# A minibinder interface on DNA-3-methyladenine glycosylase 2

The target is DNA-3-methyladenine glycosylase 2 from Enterobacteriaceae, a repair enzyme that removes alkylated bases from DNA. The sequence used here may be just one domain of it.

Target sequence: MRLPGCVDAFEQGVRAILGQLVSVAMAAKLTAKVAHAYGNTLEDAPEYVCFPSPEELANADPLHLKTLGMPLKRAEALIHLAHATLEGTLATTAPADIEQGVKQLQTFPGIGRWTANYFALRGWQAKDVFLPDDYLIKQRFPGMTPAQIRRYAERWKPWRSYALLHIWYTDGWQPSVDGEIAGIQ

Starting minibinder, 91 residues: MKTLEEIKEEIIELIRDGYDEEEIKKFKETTSEEDLKRSGKELIKIMKENGFSPIRFNLLANRIDLLDKEDIEEINEILKKAGVAIRVKIN

Modelled complex:
């Protein structure tokens, strides 16, 4: 269980690096082990563990992370992500070119297209990213590939992030041929 | 209904760029249906306790076909509480 105020874009990146492939069951266990090993407990509720800060993971021993059950490459990727967060490249200062920044994020091991765009949305407050690979989004575009969805979403430039949230939260939304963000049927 | 191998291939295809071939081979060889079910149930529990998370849901999504009706009902309650209008189909 996680308390309010411990969640941030860095934690979401760590979960992506740890969780996407090597074993789905192991991903959840590994995330919990990292949080217990490096996170903080609340003074008056010690059973609640906050996810570690970038500073805590940046100083981690990659061999210790490996003993928690991840390949050394993943441990090094986590430490690299923590350093990049402390340097400001991921956290609070959006790059001038969001698309190039998203491509740069995808050079990190474990950070694919979905995760990089989600980082831009949450970490950089980007207003113009979309998630064509997202399971919930795909439910709104039956019969379309992620590439087709991405092309469809170009009609919402420069506000694709707002279109994404609207599509998630609007009952009965469907794609429209007239190009309106509201998805009028 | 998707087979376990089809589910694994979908997971691999979604995130292949982030993993090398040795990691992919290990995932194919060692991950059981029970491992995928257990991780899905753990993600559901976390979101039930802490609320909807798009990242956690993205991790859950490719193993939804392995989950039982009760699990899918819990996922849909999480989505409903979060105001998300989309639902996972119950087969």
């Amino acid at each position: 269980m996680r308390l309010p105020g411990c969640v941030d874009a860095f934690e979401q990146g760590v979960r992506a690096i740890l969780g996407q492939l090597v074993s789905v069951a192991m991903a959840a266990k590994l995330t919990a082990k990292v949080a217990h090993a490096y996170g903080n407990t609340l003074e008056d509720a010690p059973e609640y563990v906050c996810f570690p800060s970038p500073e805590e993971l940046a100083n981690a021993d990659p061999l210790h992370l490996k003993t928690l059950g991840m390949p050394l490459k993943r441990a090094e990727a986590l430490i690299h992500l923590a350093h990049a967060t402390l340097e400001g490249t991921l956290a609070t200062t959006a790059p001038a070119d969001i698309e190039q920044g998203v491509k740069q994020l995808q050079t990190f091991p474990g950070i694919g297209r979905w995760t990089a765009n989600y980082f831009a949305l949450r970490g950089w407050q980007a207003k113009d990213v979309f998630l064509p690979d997202d399971y919930l989004i795909k439910q709104r575009f039956p019969g379309m590939t992620p590439a087709q969805i991405r092309r469809y979403a170009e009609r919402w430039k420069p506000w694709r992030s707002y279109a994404l949230l609207h599509i998630w939260y609007t009952d009965g939304w469907q794609p429209s041929v007239d190009g309106e963000i509201a998805g009028i049927q | 209904m998707k087979t376990l191998e089809e589910i694994k291939e979908e997971i691999i295809e979604l995130i292949r760029d982030g993993y090398d071939e040795e990691e992919i081979k290990k995932f194919k060889e060692t991950t059981s249906e029970e491992d995928l079910k257990r991780s899905g149930k753990e993600l559901i529990k976390i979101m039930k306790e802490n609320g909807f998370s798009p990242i956690r849901f993205n991790l859950l999504a490719n193993r939804i076909d392995l989950l039982d009706k009760e699990d899918i009902e819990e996922i849909n309650e999480i989505l409903k509480k979060a105001g998300v209008a989309i639902r996972v189909k119950i087969n």

The site on the target runs from an exposed stretch around L21 and V24, near the basic R74, across a helix bearing W114 and Y118, to a region that includes Y135, L136, W168 and Y169. Every structure and outcome here is a prediction, with no binding experiment behind it.

Each mutant carries one or more swaps in the binder and is compared with the parent, meaning the best design up to that point.

## The surface around target L136 and W114

The L79F mutant is predicted to be deleterious. In the starting design, binder L79 sits in helix 5 and rests against target L136. Phenylalanine keeps the position hydrophobic but is larger and flatter, and the mutant has no reliably modelled binding mode. The ring may fit poorly where leucine sat, and the starting design remains the parent.

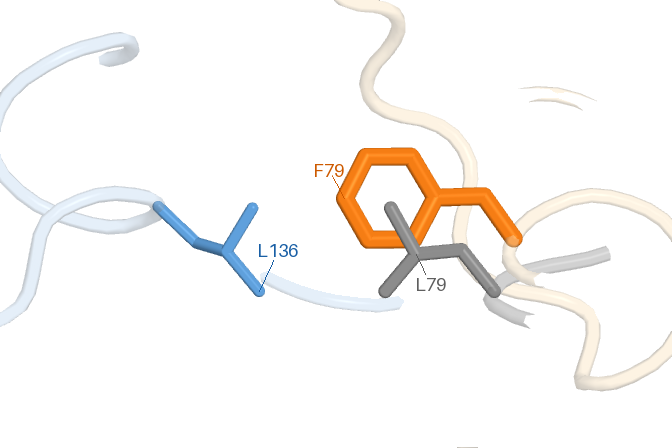
The L79F swap beside target L136, with the old side chain in gray, the new one in orange and target residues in blue. Throughout, dashed lines are the polar contacts of just the one model drawn; only those that persist from model to model count as bonds in the text.

Combining L14F with P54F is predicted to be beneficial. In helix 1, binder L14 only grazes target D133, whereas F14 lies against target W114. In helix 4, binder P54 already meets target W114, Y118 and W168, and F54 keeps these partners while reaching L136 and Y169. Binder E23 also picks up a contact with target P71.

Aromatic rings offer broad nonpolar faces to a surface rich in tryptophan and tyrosine, which plausibly explains the gain. Neither swap is tested alone, so they share the credit, and both pass into the new parent.

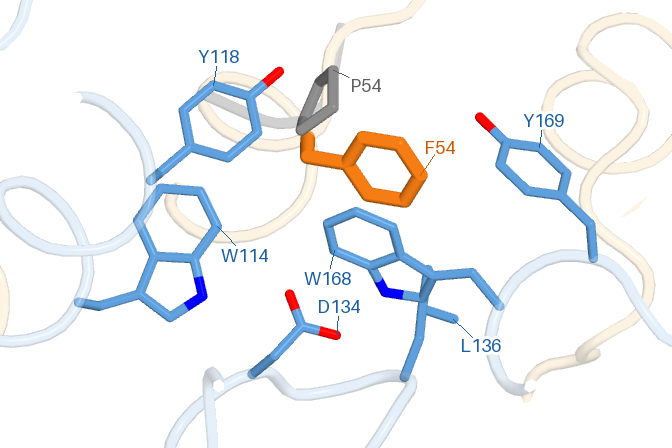
The P54F swap among target W114, Y118, L136, W168 and Y169.

## The loop beside target W168

I86G is also predicted to be beneficial. Binder I86, in the loop after helix 5, presses against target L136, Q139, R140 and W168, while glycine only brushes L136, Q139 and W168. The neighbouring binder R87 gains a hydrogen bond to target Q139 involving the backbone. Elsewhere, binder E23 loses its contact with target P71, and binder L79 loses target L136.

The design thus improves while giving up packing. One reading is that a branched side chain crowds this partly polar spot, and that flexible glycine lets the main chain settle against the target. G86 is carried forward.

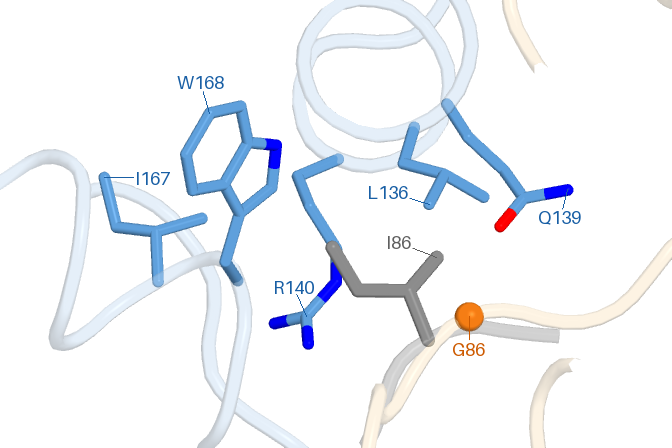
The I86G swap next to target L136, Q139, R140 and W168.

The triple mutant F27N, R63L and A85N is predicted to be strongly deleterious. In the parent, binder F27 in helix 2 covers target L21, and R63 in helix 4 has no lasting target contact. Binder A85 forms a main-chain hydrogen bond with target W168 and nestles against Y169, T170 and D171.

The mutant cannot be placed on the target with confidence. Asparagine may be too polar to cover L21 or too large to replace the alanine, but the effects of the three swaps cannot be separated. None is kept.

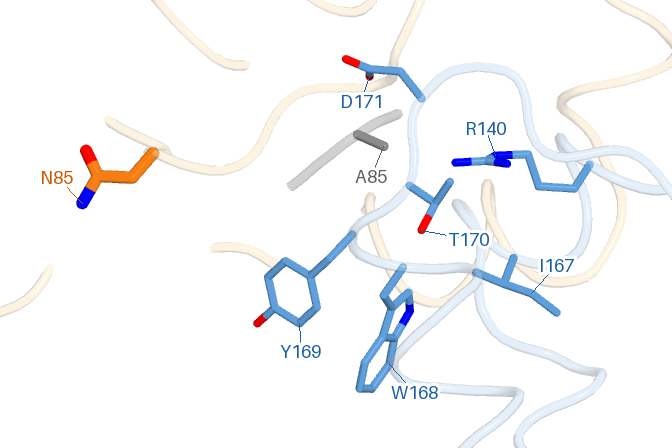
The A85N swap near target W168, Y169, T170 and D171, with the mutant overlaid on the parent's pose.

A85P on its own is predicted to be strongly deleterious too, leaving the parent unchanged. Binder A85 pairs its backbone with that of target W168, an interaction that depends on main-chain geometry. Proline has no amide hydrogen to donate and restricts the backbone angles, so it probably disrupts that pairing. No dependable complex emerges to confirm this explanation.

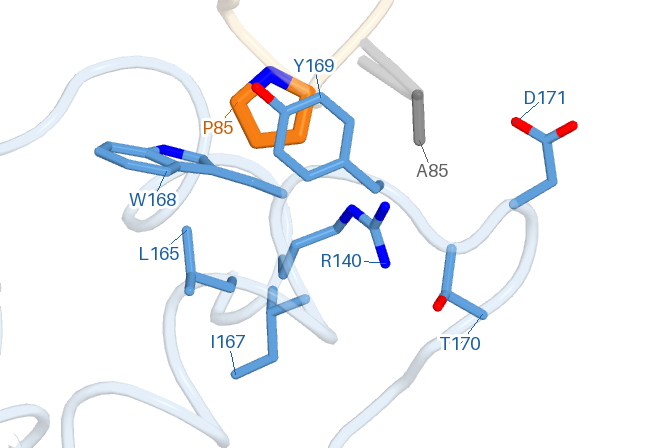
The A85P swap beside target W168, Y169, T170 and D171, superimposed on the parent's pose.

## Around target L21 and Y135

Y19F is predicted to be highly deleterious. Binder Y19, in the loop after helix 1, lies against target L21, R74 and G110. Phenylalanine removes only the hydroxyl, yet the binder's position becomes uncertain. The parent's packing does not explain so large an effect, although this tyrosine hydrogen-bonds to the backbone of target L21 in the starting design. A polar role for the hydroxyl is therefore plausible, and Y19 stays.

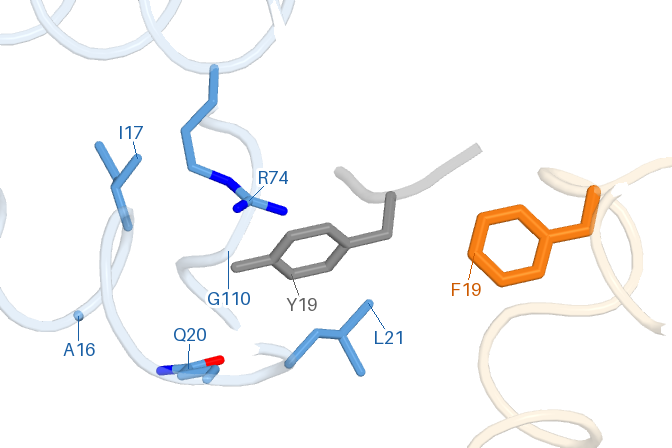
The Y19F swap near target Q20, L21, R74 and G110, shown on the parent's pose.

The pairing of I64K with A85P is predicted to be strongly deleterious and is dropped. Binder I64 in helix 4 leans on target Y135, and lysine would bring a charge to that nonpolar contact. However, proline at the position that pairs with target W168 is already enough to lose a well-defined complex. The same loss here says little about lysine at 64.

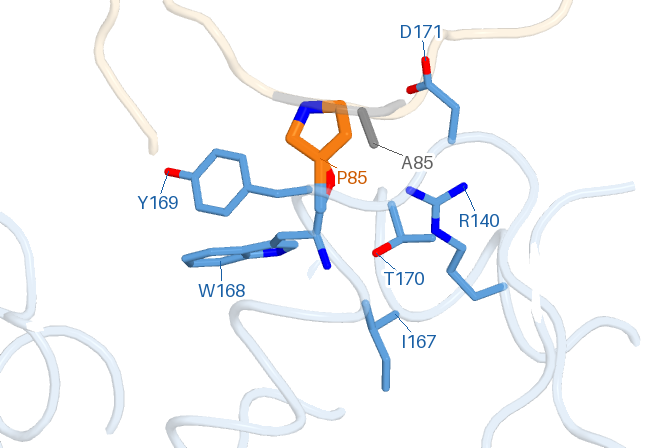
The A85P swap with target R140, W168, Y169, T170 and D171.

For V84L with A85P, the prediction is again strongly deleterious. In the parent, binder V84 makes only glancing contact with target L136, W168 and Y169. Leucine is longer, but the model offers no trustworthy arrangement in which to judge its reach. The adjacent proline could account for the whole result, so the effect of V84L is unresolved and the parent stands.

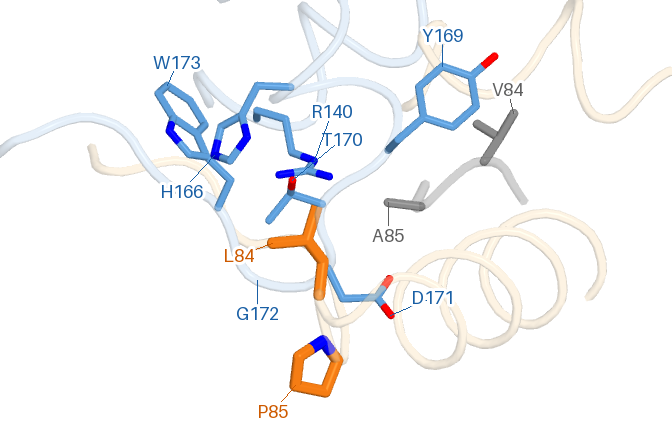
The V84L and A85P swaps near target Y169, T170 and D171, overlaid on the parent's pose.

Together, I11Q and N58F are predicted to be deleterious by a wide margin. Binder I11 in helix 1 makes no persistent target contact in the parent. Binder N58 in helix 4 fits against target W114 and D134, hydrogen-bonding to D134 and to the backbone of Y135.

A phenyl ring cannot make those bonds and needs more room, a likely reason why the mutant finds no convincing placement. Glutamine at 11 could also disturb the binder's own packing, so the cause remains open. Both swaps are discarded.

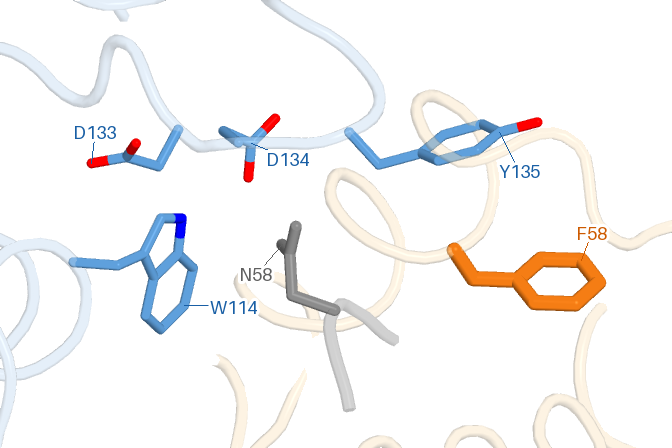
The N58F swap among target W114, D133, D134 and Y135, superimposed on the parent's pose.

The single swap F57K is predicted to be severely deleterious. Binder F57 in helix 4 sets its ring against target Y135 and L136. Lysine replaces that broad hydrophobic face with a flexible, charged chain, and the modelled complex becomes unreliable. This suggests that the patch needs nonpolar cover, and the parent keeps F57.

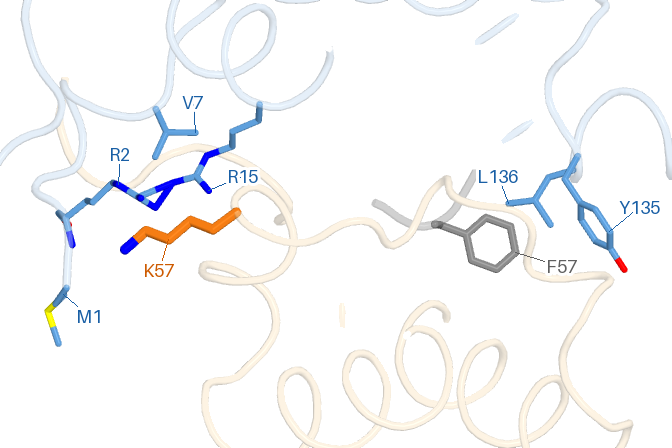
The F57K swap near target R15, Y135 and L136, drawn on the parent's pose.

## Contacts from target V24 across to Y169

R16M combined with S39Y is predicted to be strongly deleterious. Both binder positions touch the target only lightly in the parent: the loop residue R16 skims G112, and S39 in helix 3 skims S23 and V24. Such slight contacts do not explain why the mutant lacks a credible binding mode. Tyrosine may be too large for the space beside V24, but the loss of arginine could matter as well. Neither swap is retained.

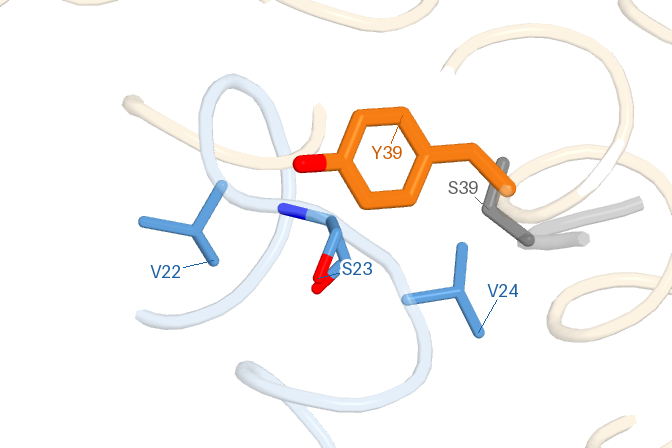
The S39Y swap beside target V22, S23 and V24, overlaid on the parent's pose.

The mutant carrying I15L and E23I is predicted to be highly deleterious and is set aside. Binder I15 in helix 1 contacts target L21, and binder E23 in helix 2 forms a salt bridge with target R74. Isoleucine cannot maintain that charge pair, which is the more obvious explanation for the uncertain complex. Leucine also changes the shape presented to L21, however, and may contribute.

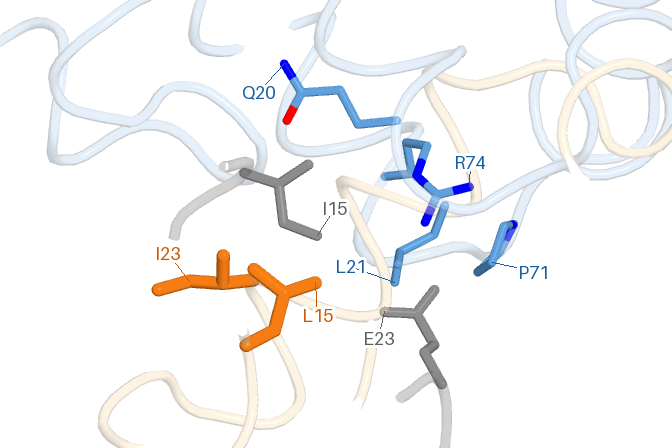
The I15L and E23I swaps near target Q20, L21, P71 and R74, shown on the parent's pose.

I12A with G86Y is predicted to be strongly deleterious, so the parent is unchanged. Binder I12 in helix 1 has no regular target partner, and binder G86 lies lightly against target L136, Q139 and W168. The mutant yields no dependable interface. A large tyrosine at 86 would fit the crowding inferred for isoleucine there, though trimming I12 could also weaken the binder's fold.

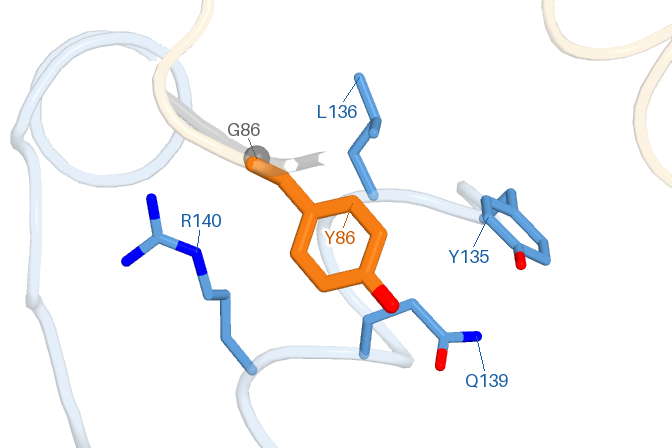
The G86Y swap facing target Y135, L136, Q139 and R140.

Making L43A and I55T together is predicted to be beneficial. In helix 3, binder A43 still meets target V24, as leucine did. In helix 4, binder I55 contacts target W114 and Y118, while the smaller, more polar threonine retains only W114. No new contact accounts for the gain. Smaller side chains may let these helices sit more comfortably, but neither swap is isolated. Both join the parent.

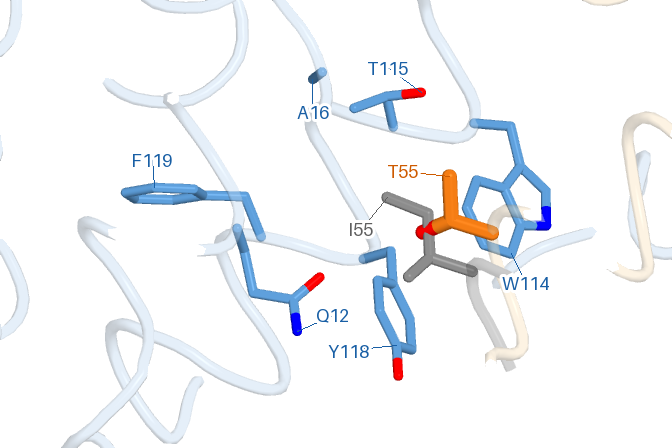
The I55T swap near target Q12, W114, T115 and Y118.

The combination of I15V, E42D and V84L is predicted to be beneficial, and all three swaps are kept. Binder V15 preserves the contact with target L21. In helix 3, binder E42 hydrogen-bonds to the backbone of target V24 and A25 and touches A25, whereas the shorter D42 rests against both without those bonds. Binder V84 contacts target Y169 in this parent, and L84 extends to L136 and W168 as well. Binder F54, meanwhile, loses its contact with Y169.

Fuller hydrophobic packing by L84 is a reasonable explanation, though the credit belongs to the set. Leucine is evidently tolerated here, which supports blaming proline for the earlier result with V84L and A85P.

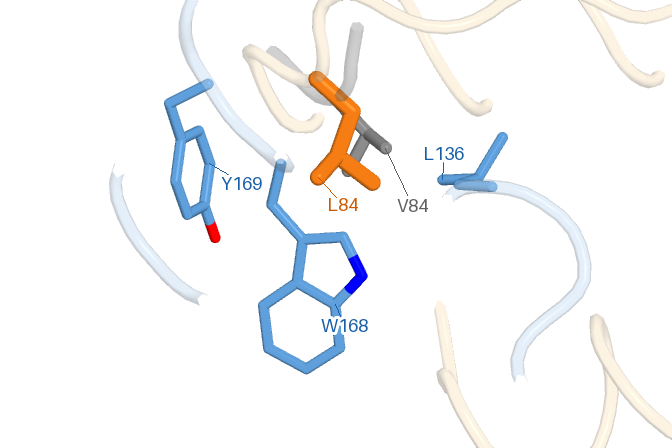
The V84L swap against target L136, W168 and Y169.

## The assembled interface

The best design carries L14F, I15V, E42D, L43A, P54F, I55T, V84L and I86G. It is predicted to be a large improvement on the start, and its interface is modelled with confidence.

Final sequence: MKTLEEIKEEIIEFVRDGYDEEEIKKFKETTSEEDLKRSGKDAIKIMKENGFSFTRFNLLANRIDLLDKEDIEEINEILKKAGLAGRVKIN

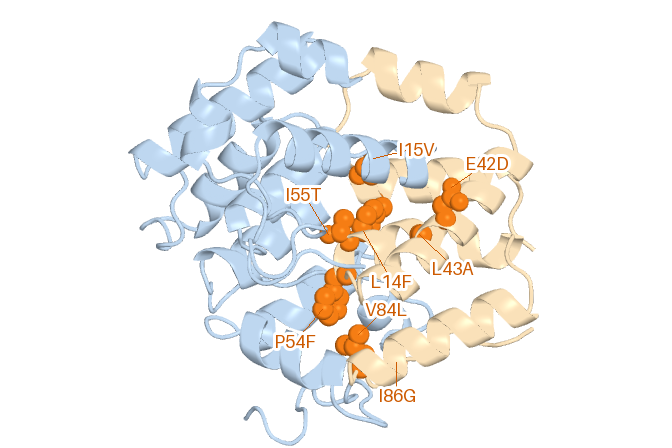
The whole final complex, with the target in pale blue, the binder in pale orange and side chains that differ from the start as orange spheres.

## What this target wants

The predictions favor hydrophobic cover over the target's aromatic surface. Binder F14 and F54 meet target W114, with F54 also reaching Y118 and W168. Binder F57 covers target Y135 and L136, and binder L84 lies against L136, W168 and Y169. Across the site, binder V15, Y19 and F27 gather around target L21.

The favored designs also keep specific polar contacts. Binder Y19 retains its hydroxyl and, in the final model, hydrogen-bonds to the backbone of target G19. Binder N58 bonds to target D134 and the Y135 backbone, and binder E23 pairs with target R74, though both are tested only alongside other swaps. Near target W168 and Q139, the models prefer alanine at binder 85 and glycine at 86, an arrangement with backbone hydrogen bonds on either side of the glycine. Smaller residues at binder 43 and 55 are favored as a pair.

The clearest swaps to avoid, each tested alone, are A85P, F57K and Y19F, with a smaller predicted penalty for L79F. Bulk at binder 86 also looks unfavorable, and large rings at 39 or 58 remain suspect.